The target is a STAS/SEC14 domain-containing protein from Cytophagales.

Target sequence: MHQHKNLPIYRKGEEIYHLTSCIVELVPEEDIMLQHIREFMLQDAALLTVKVAGAAGADLYSIRMENAVLIRKAARDLLTNCTALKLYGFQDTTYLPLLRHAIEEYRLLFLEWVAGFDPWNYVWDDWGLFNPPGASEQEDGDL

Starting binder sequence: QKKSGFSSSMFKILLKALEKYKKKNGDDDDFDIDDYSEDELYEKIKKPLGSKEFLDLAVEVLNQ

Predicted complex (target, then binder):
């Protein structure tokens, strides 16, 4: 059962993906630069649900945080590429505020979602990035 | 946190646009958002979202 699909952040991610897809479909096929920006935006928008699913399936704090960091990058890149569409002459810029509005709503849900990650459900991260506060190397697996 | 002042939630904006879209295109005027689950409403939005007509309505609602 895919319980993560009921999460508000996952539903907002679906909304953003569909908005992104519909807006970038308006990019003219002959415009090579805009088509590259379209491809990047679709890849980033897809991460806003895929990485929520990845975090939900893992349960471990470090894996959840790794997925969250990838989401943050994707969402920020999506915003940057809205600006890039304008810069490179995309004509239908009046629709971009819809996407920006949805991304801001996603960001607020993201803050609540990350705050709910369980810091007690972890394994030690040898790379030092995703250890929750108070984590100890001696608590993973060797007991 | 509950997020949605009615005017600030994108989902509610898209639902309002969907109501306008259905009336404008001659769909049954007894369409009522309250008759459908959230999942059903997301599915109903997906189809028209691919048209400039719907996107224009969504922008109109956003700017109110």
């Amino acid at each position: 059962m895919h319980q993560h699909k009921n999460l508000p952040i996952y539903r907002k991610g679906e909304e953003i993906y569909h908005l992104t897809s519909c807006i970038v479909e308006l990019v003219p096929e002959e415009d090579i630069m805009l088509q590259h920006i379209r491809e990047f935006m679709l890849q980033d928008a897809a991460l806003l649900t895929v990485k929520v699913a990845g975090a939900a399936g893992a349960d471990l704090y470090s894996i959840r945080m790794e997925n969250a960091v990838l989401i943050r990058k994707a969402a920020r890149d999506l915003l940057t590429n809205c600006t890039a569409l304008k810069l490179y002459g995309f004509q239908d810029t009046t629709y971009l505020p819809l996407l920006r509005h949805a991304i801001e709503e996603y960001r607020l849900l993201f803050l609540e979602w990350v705050a709910g990650f369980d810091p007690w459900n972890y394994v030690w991260d040898d790379w030092g990035l995703f250890n929750p506060p108070g984590a100890s190397e001696q608590e993973d697996g060797d007991l | 946190q509950k997020k949605s002042g009615f005017s600030s939630s994108m989902f509610k904006i898209l639902l309002k646009a969907l109501e306008k879209y259905k009336k404008k295109n001659g769909d049954d005027d007894d369409f009522d958002i309250d008759d459908y689950s959230e999942d059903e409403l997301y599915e109903k939005i997906k189809k028209p979202l691919g048209s400039k007509e719907f996107l224009d309505l969504a922008v109109e609602v956003l700017n109110q």

All structures here are computed, so every effect on binding is a prediction rather than a measurement.

## Step 1: Positions 1 and 11

What happens when the binder receives Q1→H at its N-terminus and F11→N in helix 1?

Result: Predicted binding is greatly reduced, and the variant cannot be placed reliably on the target. Binder Q1 has no steady contact to lose, while F11 only grazes target K12 and E15. Small, polar asparagine may support helix 1 less well than phenylalanine, but the contacts do not explain the drop. The starting design remains the template.

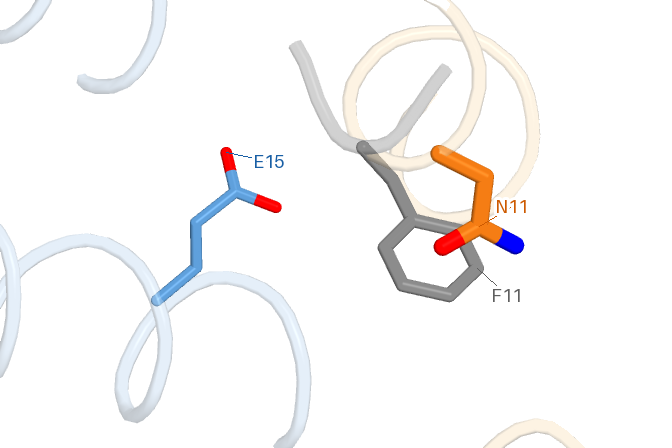
F11→N near target E15, with the variant laid onto the template's pose, the old side chain gray, the new one orange and the target residue blue. Each close-up shows one of several predicted models, with close polar atoms joined by dashes; the text counts only contacts that most of the models share.

## Step 2: Positions 56 and 62

How does binder helix 3 respond to D56→P and L62→V?

Result: The pair sharply reduces predicted binding and leaves no dependable pose. In the template, binder D56 hydrogen-bonds to target Y95, and binder L62 rests against target P97, L98 and H101. Proline cannot offer aspartate's hydrogen bonding and tends to break helices, while valine has less reach than leucine. Either could be responsible, and neither is kept.

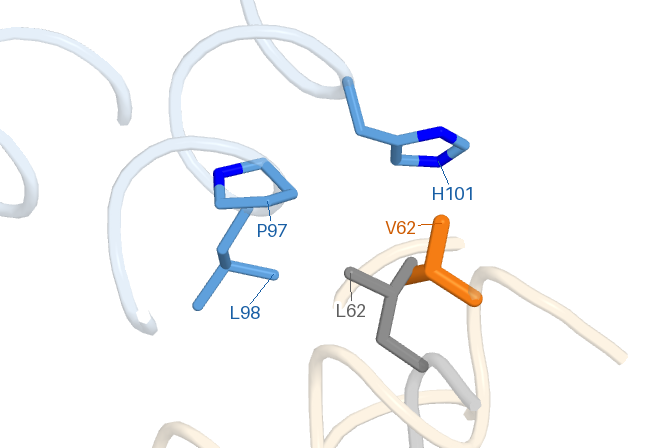
L62→V beside target P97, L98 and H101.

## Step 3: Positions 55 and 62

What do two hydrophobic exchanges in binder helix 3, L55→I and L62→F, do?

Result: Predicted binding is much reduced, with no convincing placement, so the template stays. Binder L55 normally lies against target Y95, and binder L62 against target P97, L98 and H101. Isoleucine branches close to the backbone and phenylalanine brings a rigid ring, so shape may matter as well as hydrophobicity. The two effects cannot be separated.

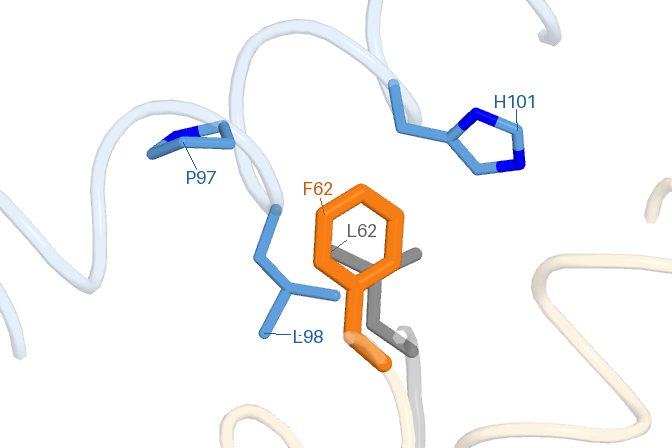
L62→F with target P97, L98 and H101.

## Step 4: Positions 42 and 62

What follows from Y42→W in binder helix 2 together with L62→Y in helix 3?

Result: Predicted binding is improved, and both mutations enter the template. Where binder Y42 leans on target R11, the larger W42 meets target E15 and H18. Binder Y62 keeps leucine's partners, target P97, L98 and H101. Elsewhere, binder F11 replaces M10 and L14 against target E15, and binder L49 loses target L19.

The broad indole may suit the target surface around H18. Tyrosine's hydroxyl may fit a partly polar site better than the bare ring tried in step 3. Neither mutation is tested alone, so the credit belongs to the pair.

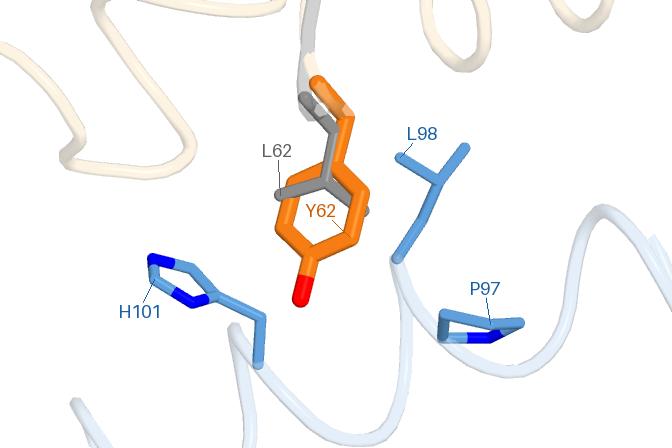
L62→Y next to target P97, L98 and H101.

## Step 5: Positions 52 and 56

What if two charged residues of binder helix 3 turn hydrophobic, through K52→F and D56→I?

Result: A large reduction in predicted binding follows, and no reliable pose emerges. In the template, binder K52 forms a salt bridge with target D92, binder D56 hydrogen-bonds to target Y95, and both lie against that tyrosine. The new side chains can make neither polar interaction, which plausibly explains the loss. Both mutations are dropped.

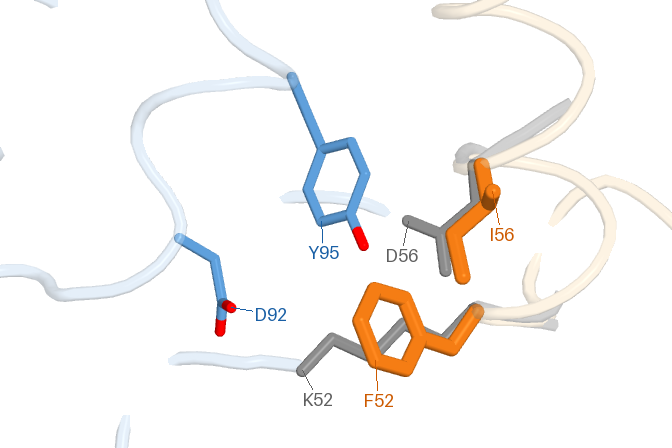
K52→F and D56→I near target D92 and Y95, with the variant overlaid on the template's pose.

## Step 6: Positions 52 and 58

How does the binder fare with K52→E and A58→Y, both in helix 3?

Result: Predicted binding is strongly reduced, and the template stands. Binder E52 touches target L26 but puts a negative charge near target D92, where lysine makes a salt bridge. Binder Y58 presses against target L19 and L98, whereas alanine only brushes the latter. The pose shifts, and binder M10 leaves target L19, L98 and H101 for E15. Charge repulsion, crowding by the new ring, or both could drive this movement.

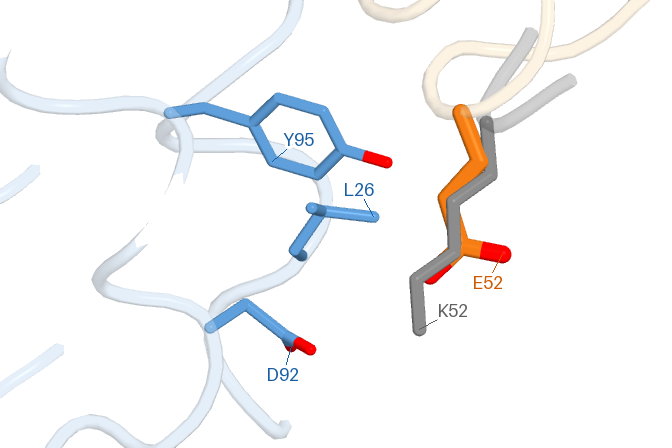
K52→E among target L26, D92 and Y95.

## Step 7: Positions 55 and 59

What is the effect of L55→M and V59→L, one turn apart in binder helix 3?

Result: Predicted binding is essentially unchanged. Binder M55 keeps target Y95 and adds C22, while binder L59 keeps target Y95 and L98 and adds T94. However, binder K52 loses its salt bridge to target D92, and binder K52 and D56 no longer pack against target Y95. The gains and losses may cancel. The template is retained.

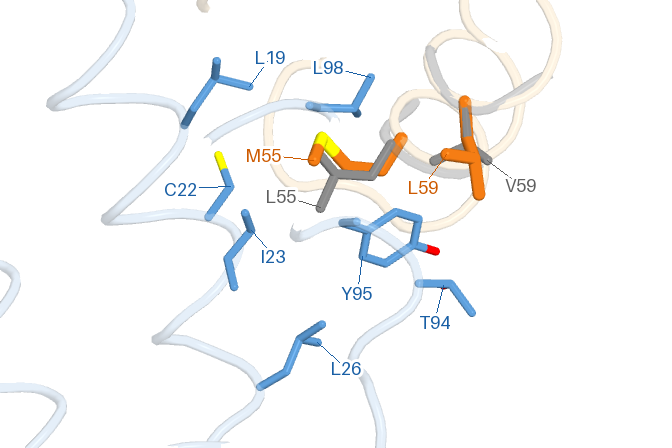
L55→M and V59→L with target residues including C22, T94, Y95 and L98.

## Step 8: Positions 59 and 62

And if V59→L is paired with Y62→V in the same binder helix?

Result: This combination greatly reduces predicted binding and is set aside. Binder L59 again reaches target T94, Y95 and L98, but binder V62 holds only target L98, giving up P97 and H101. The salt bridge from binder E38 to target R11 also disappears. Since L59 is tolerated in step 7, the shorter side chain at 62 is the likelier cause.

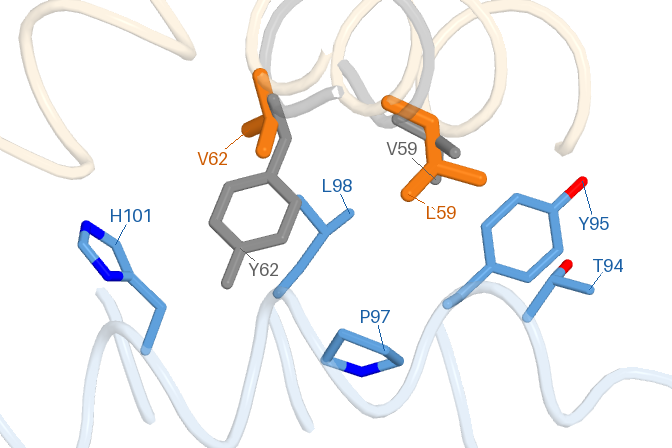
V59→L and Y62→V beside target T94, Y95, P97, L98 and H101.

## Step 9: Positions 9 and 56

What comes of S9→Q, in the loop before binder helix 1, and D56→W in helix 3?

Result: Predicted binding is heavily reduced, and the binder adopts a different pose. In the template, binder S9 skims target H101 and E105, and binder D56 hydrogen-bonds to target Y95. Neither replacement finds a lasting contact. Trading that hydrogen bond for a bulky ring may dislodge helix 3, though glutamine could contribute too. Neither mutation carries forward.

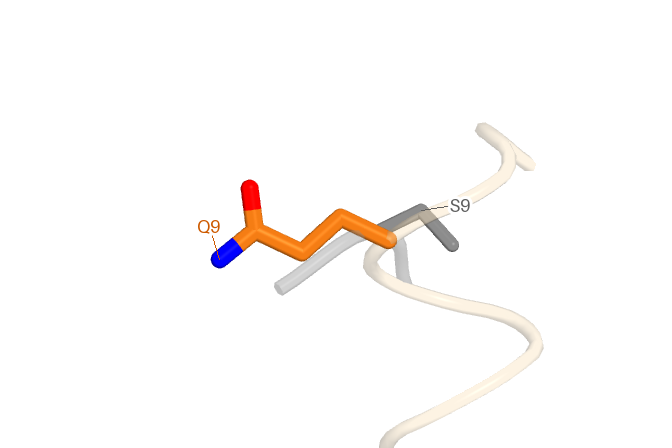
S9→Q with the template binder laid onto the new pose and no target residue near enough to draw.

## Step 10: Positions 59 and 62 again

How do two flexible side chains, from V59→M and Y62→Q, behave in binder helix 3?

Result: They leave predicted binding far reduced, so the template holds. Binder M59 keeps valine's contacts with target Y95 and L98, but binder Q62 retains only target L98. The pose shifts, drawing binder M10 away from target L19, L98 and H101. As in step 8, uncovering target P97 and H101 is a plausible cause, although it is not isolated.

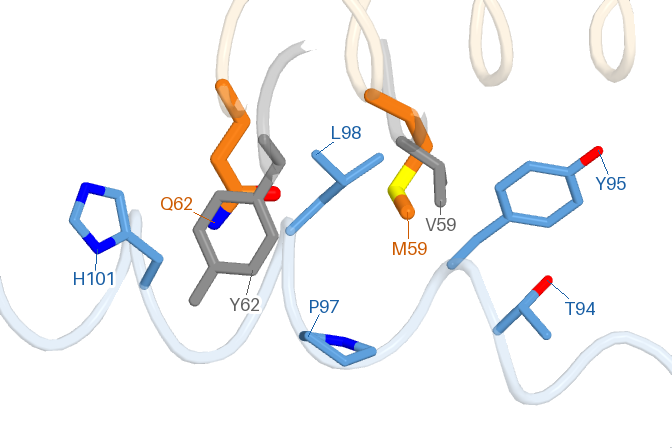
V59→M and Y62→Q with target T94, Y95, P97, L98 and H101.

## Step 11: Positions 6 and 10

What happens with F6→R in the binder's opening loop and M10→L in helix 1?

Result: The pair improves predicted binding and joins the template. Binder F6 has no steady contact, and R6 only grazes target H101. Binder L10 keeps methionine's packing against target L19, L98 and A102 and its backbone hydrogen bond to target E105, but not its contact with H101. Binder L49 regains target L19.

Less flexible than methionine, leucine may settle into this hydrophobic patch more readily, while arginine may suit an exposed loop better than phenylalanine. Their separate contributions are unknown.

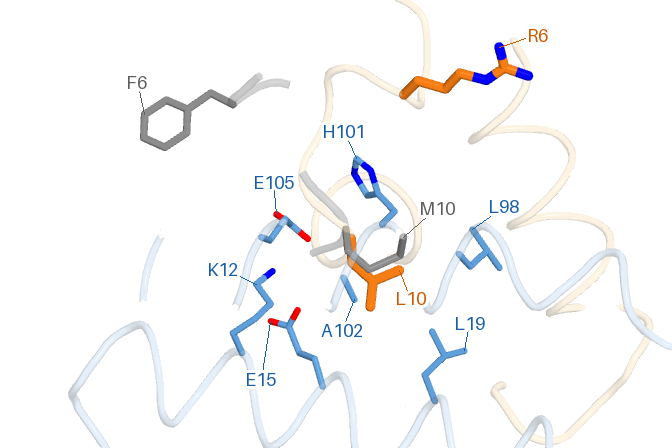
M10→L and F6→R with target residues including L19, L98, H101, A102 and E105.

## Step 12: Positions 9 and 32

What do the binder loop mutations S9→T and D32→S bring?

Result: Predicted binding is about unchanged, and neither is adopted. Binder S9 lightly touches target K12, H101 and E105, whereas threonine, with its extra methyl group, packs against E105. That small contact appears to add little. Binder position 32 has no steady target partner in either form.

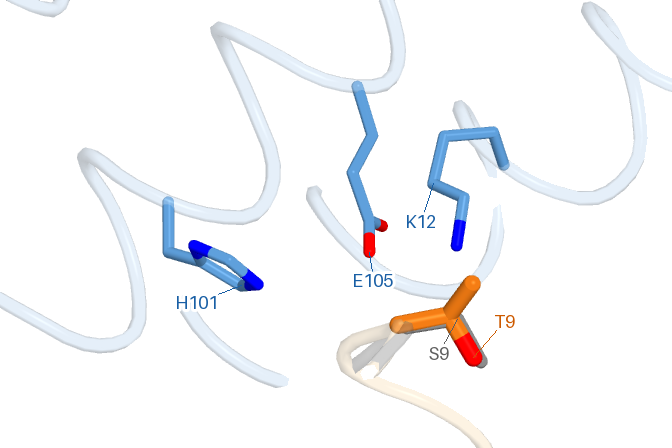
S9→T near target K12, H101 and E105.

## Step 13: Positions 9 and 38

How does S9→T fare alongside E38→D in binder helix 2?

Result: The mutations leave predicted binding roughly unchanged, and the template stays. Binder T9 again meets target E105. Binder D38, one carbon shorter than glutamate, loses the salt bridge and barely reaches target R11. That bridge seems dispensable, perhaps because binder D39 also pairs with the same arginine.

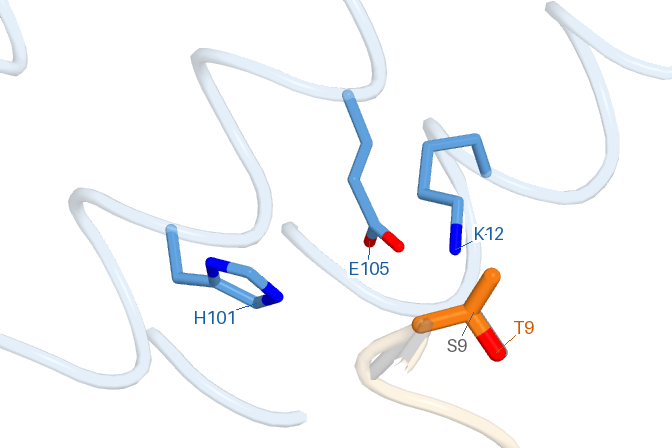
S9→T beside target K12, H101 and E105.

## Step 14: Positions 9 and 29

What if S9→T comes with another binder loop mutation, D29→E?

Result: Here predicted binding is greatly reduced, and the pair is discarded. The pose shifts, bringing binder T9 against target E15. Binder L10 trades target L19 and A102 for H18, and binder S8 loses its backbone hydrogen bond to target H101. Binder E38 and D39 approach the like-charged target E14.

These changes fit the decline, but their trigger is unclear: binder position 29 has no steady contact before or after, and T9 is tolerated in steps 12 and 13.

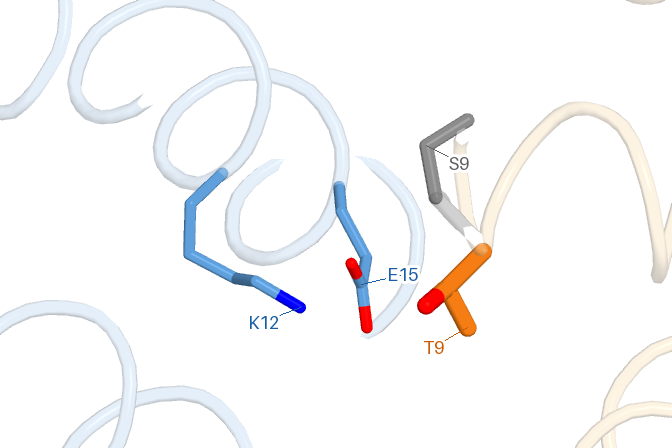
S9→T near target K12 and E15, with the template binder laid onto the new pose.

## Step 15: Positions 9 and 44

Where does S9→T lead when joined by K44→M in binder helix 2?

Result: Predicted binding remains practically unchanged, and the template is kept. Binder T9 rests on target E105, while neither lysine nor methionine at binder position 44 steadily engages the target. The bridge between binder E38 and target R11 is lost, again with little apparent cost.

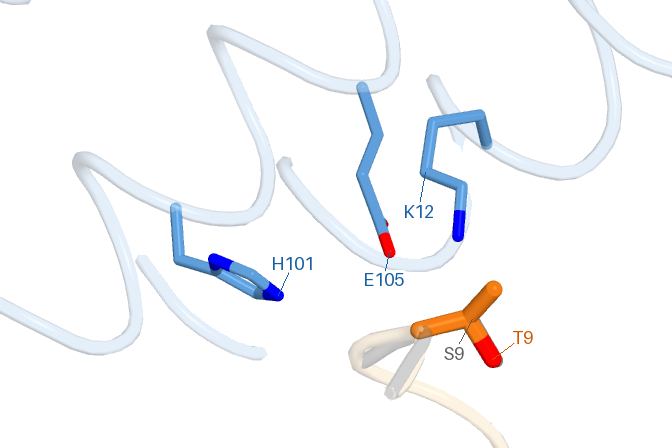
S9→T with target K12, H101 and E105.

## Step 16: Positions 13 and 56

What is the outcome of I13→W in binder helix 1 plus D56→L in helix 3?

Result: Predicted binding is severely reduced, with no trustworthy pose, and both mutations are rejected. Binder I13 only brushes target L98 and H101, yet there may be too little room for tryptophan. Leucine at binder position 56 cannot reproduce aspartate's hydrogen bond to target Y95. Either change could account for the loss.

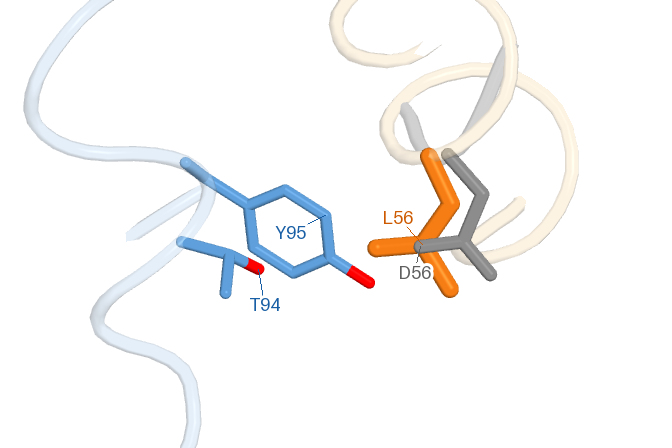
D56→L near target T94 and Y95, with the variant superposed on the template's pose.

## The final design

The best design carries F6→R, M10→L, Y42→W and L62→Y, from steps 4 and 11. Its predicted binding is greatly improved over the start, and its interface is modelled with confidence.

Final binder sequence: QKKSGRSSSLFKILLKALEKYKKKNGDDDDFDIDDYSEDELWEKIKKPLGSKEFLDLAVEVYNQ

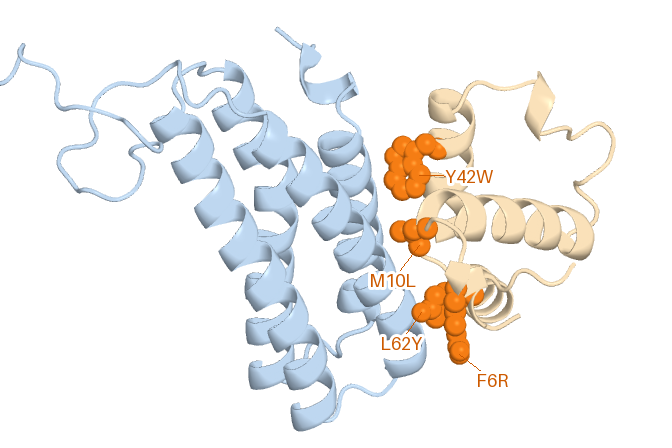
The final complex, with the target pale blue, the binder pale orange and side chains that differ from the start as orange spheres.

## What does this target want from a binder?

The predictions favor a hydrophobic center. Binder L10 sits against target L19, L98 and A102, binder L49 against target H18, L19 and C22, and binder L55 and V59 against target Y95. Aromatic rings extend this surface: binder F11 and W42 meet target E15, with W42 also reaching H18, and binder Y62 spans target P97, L98 and H101.

Around that center, they favor polar partners. Binder K52 pairs with target D92, binder D56 with target Y95, and binder E38 and D39 with target R11, although the E38 bridge appears optional. The backbones of binder S8 and L10 hydrogen-bond to target H101 and E105, respectively.

The predictions argue against valine or glutamine at binder position 62, losing the positive charge at 52, and proline or hydrophobic residues at 56. Large rings at 13 or 58, asparagine at 11, and isoleucine at 55 paired with phenylalanine at 62 also accompany steep losses. Because every mutation comes with a partner, the recurring patterns at 52, 56 and 62 are the firmest guide to what to avoid.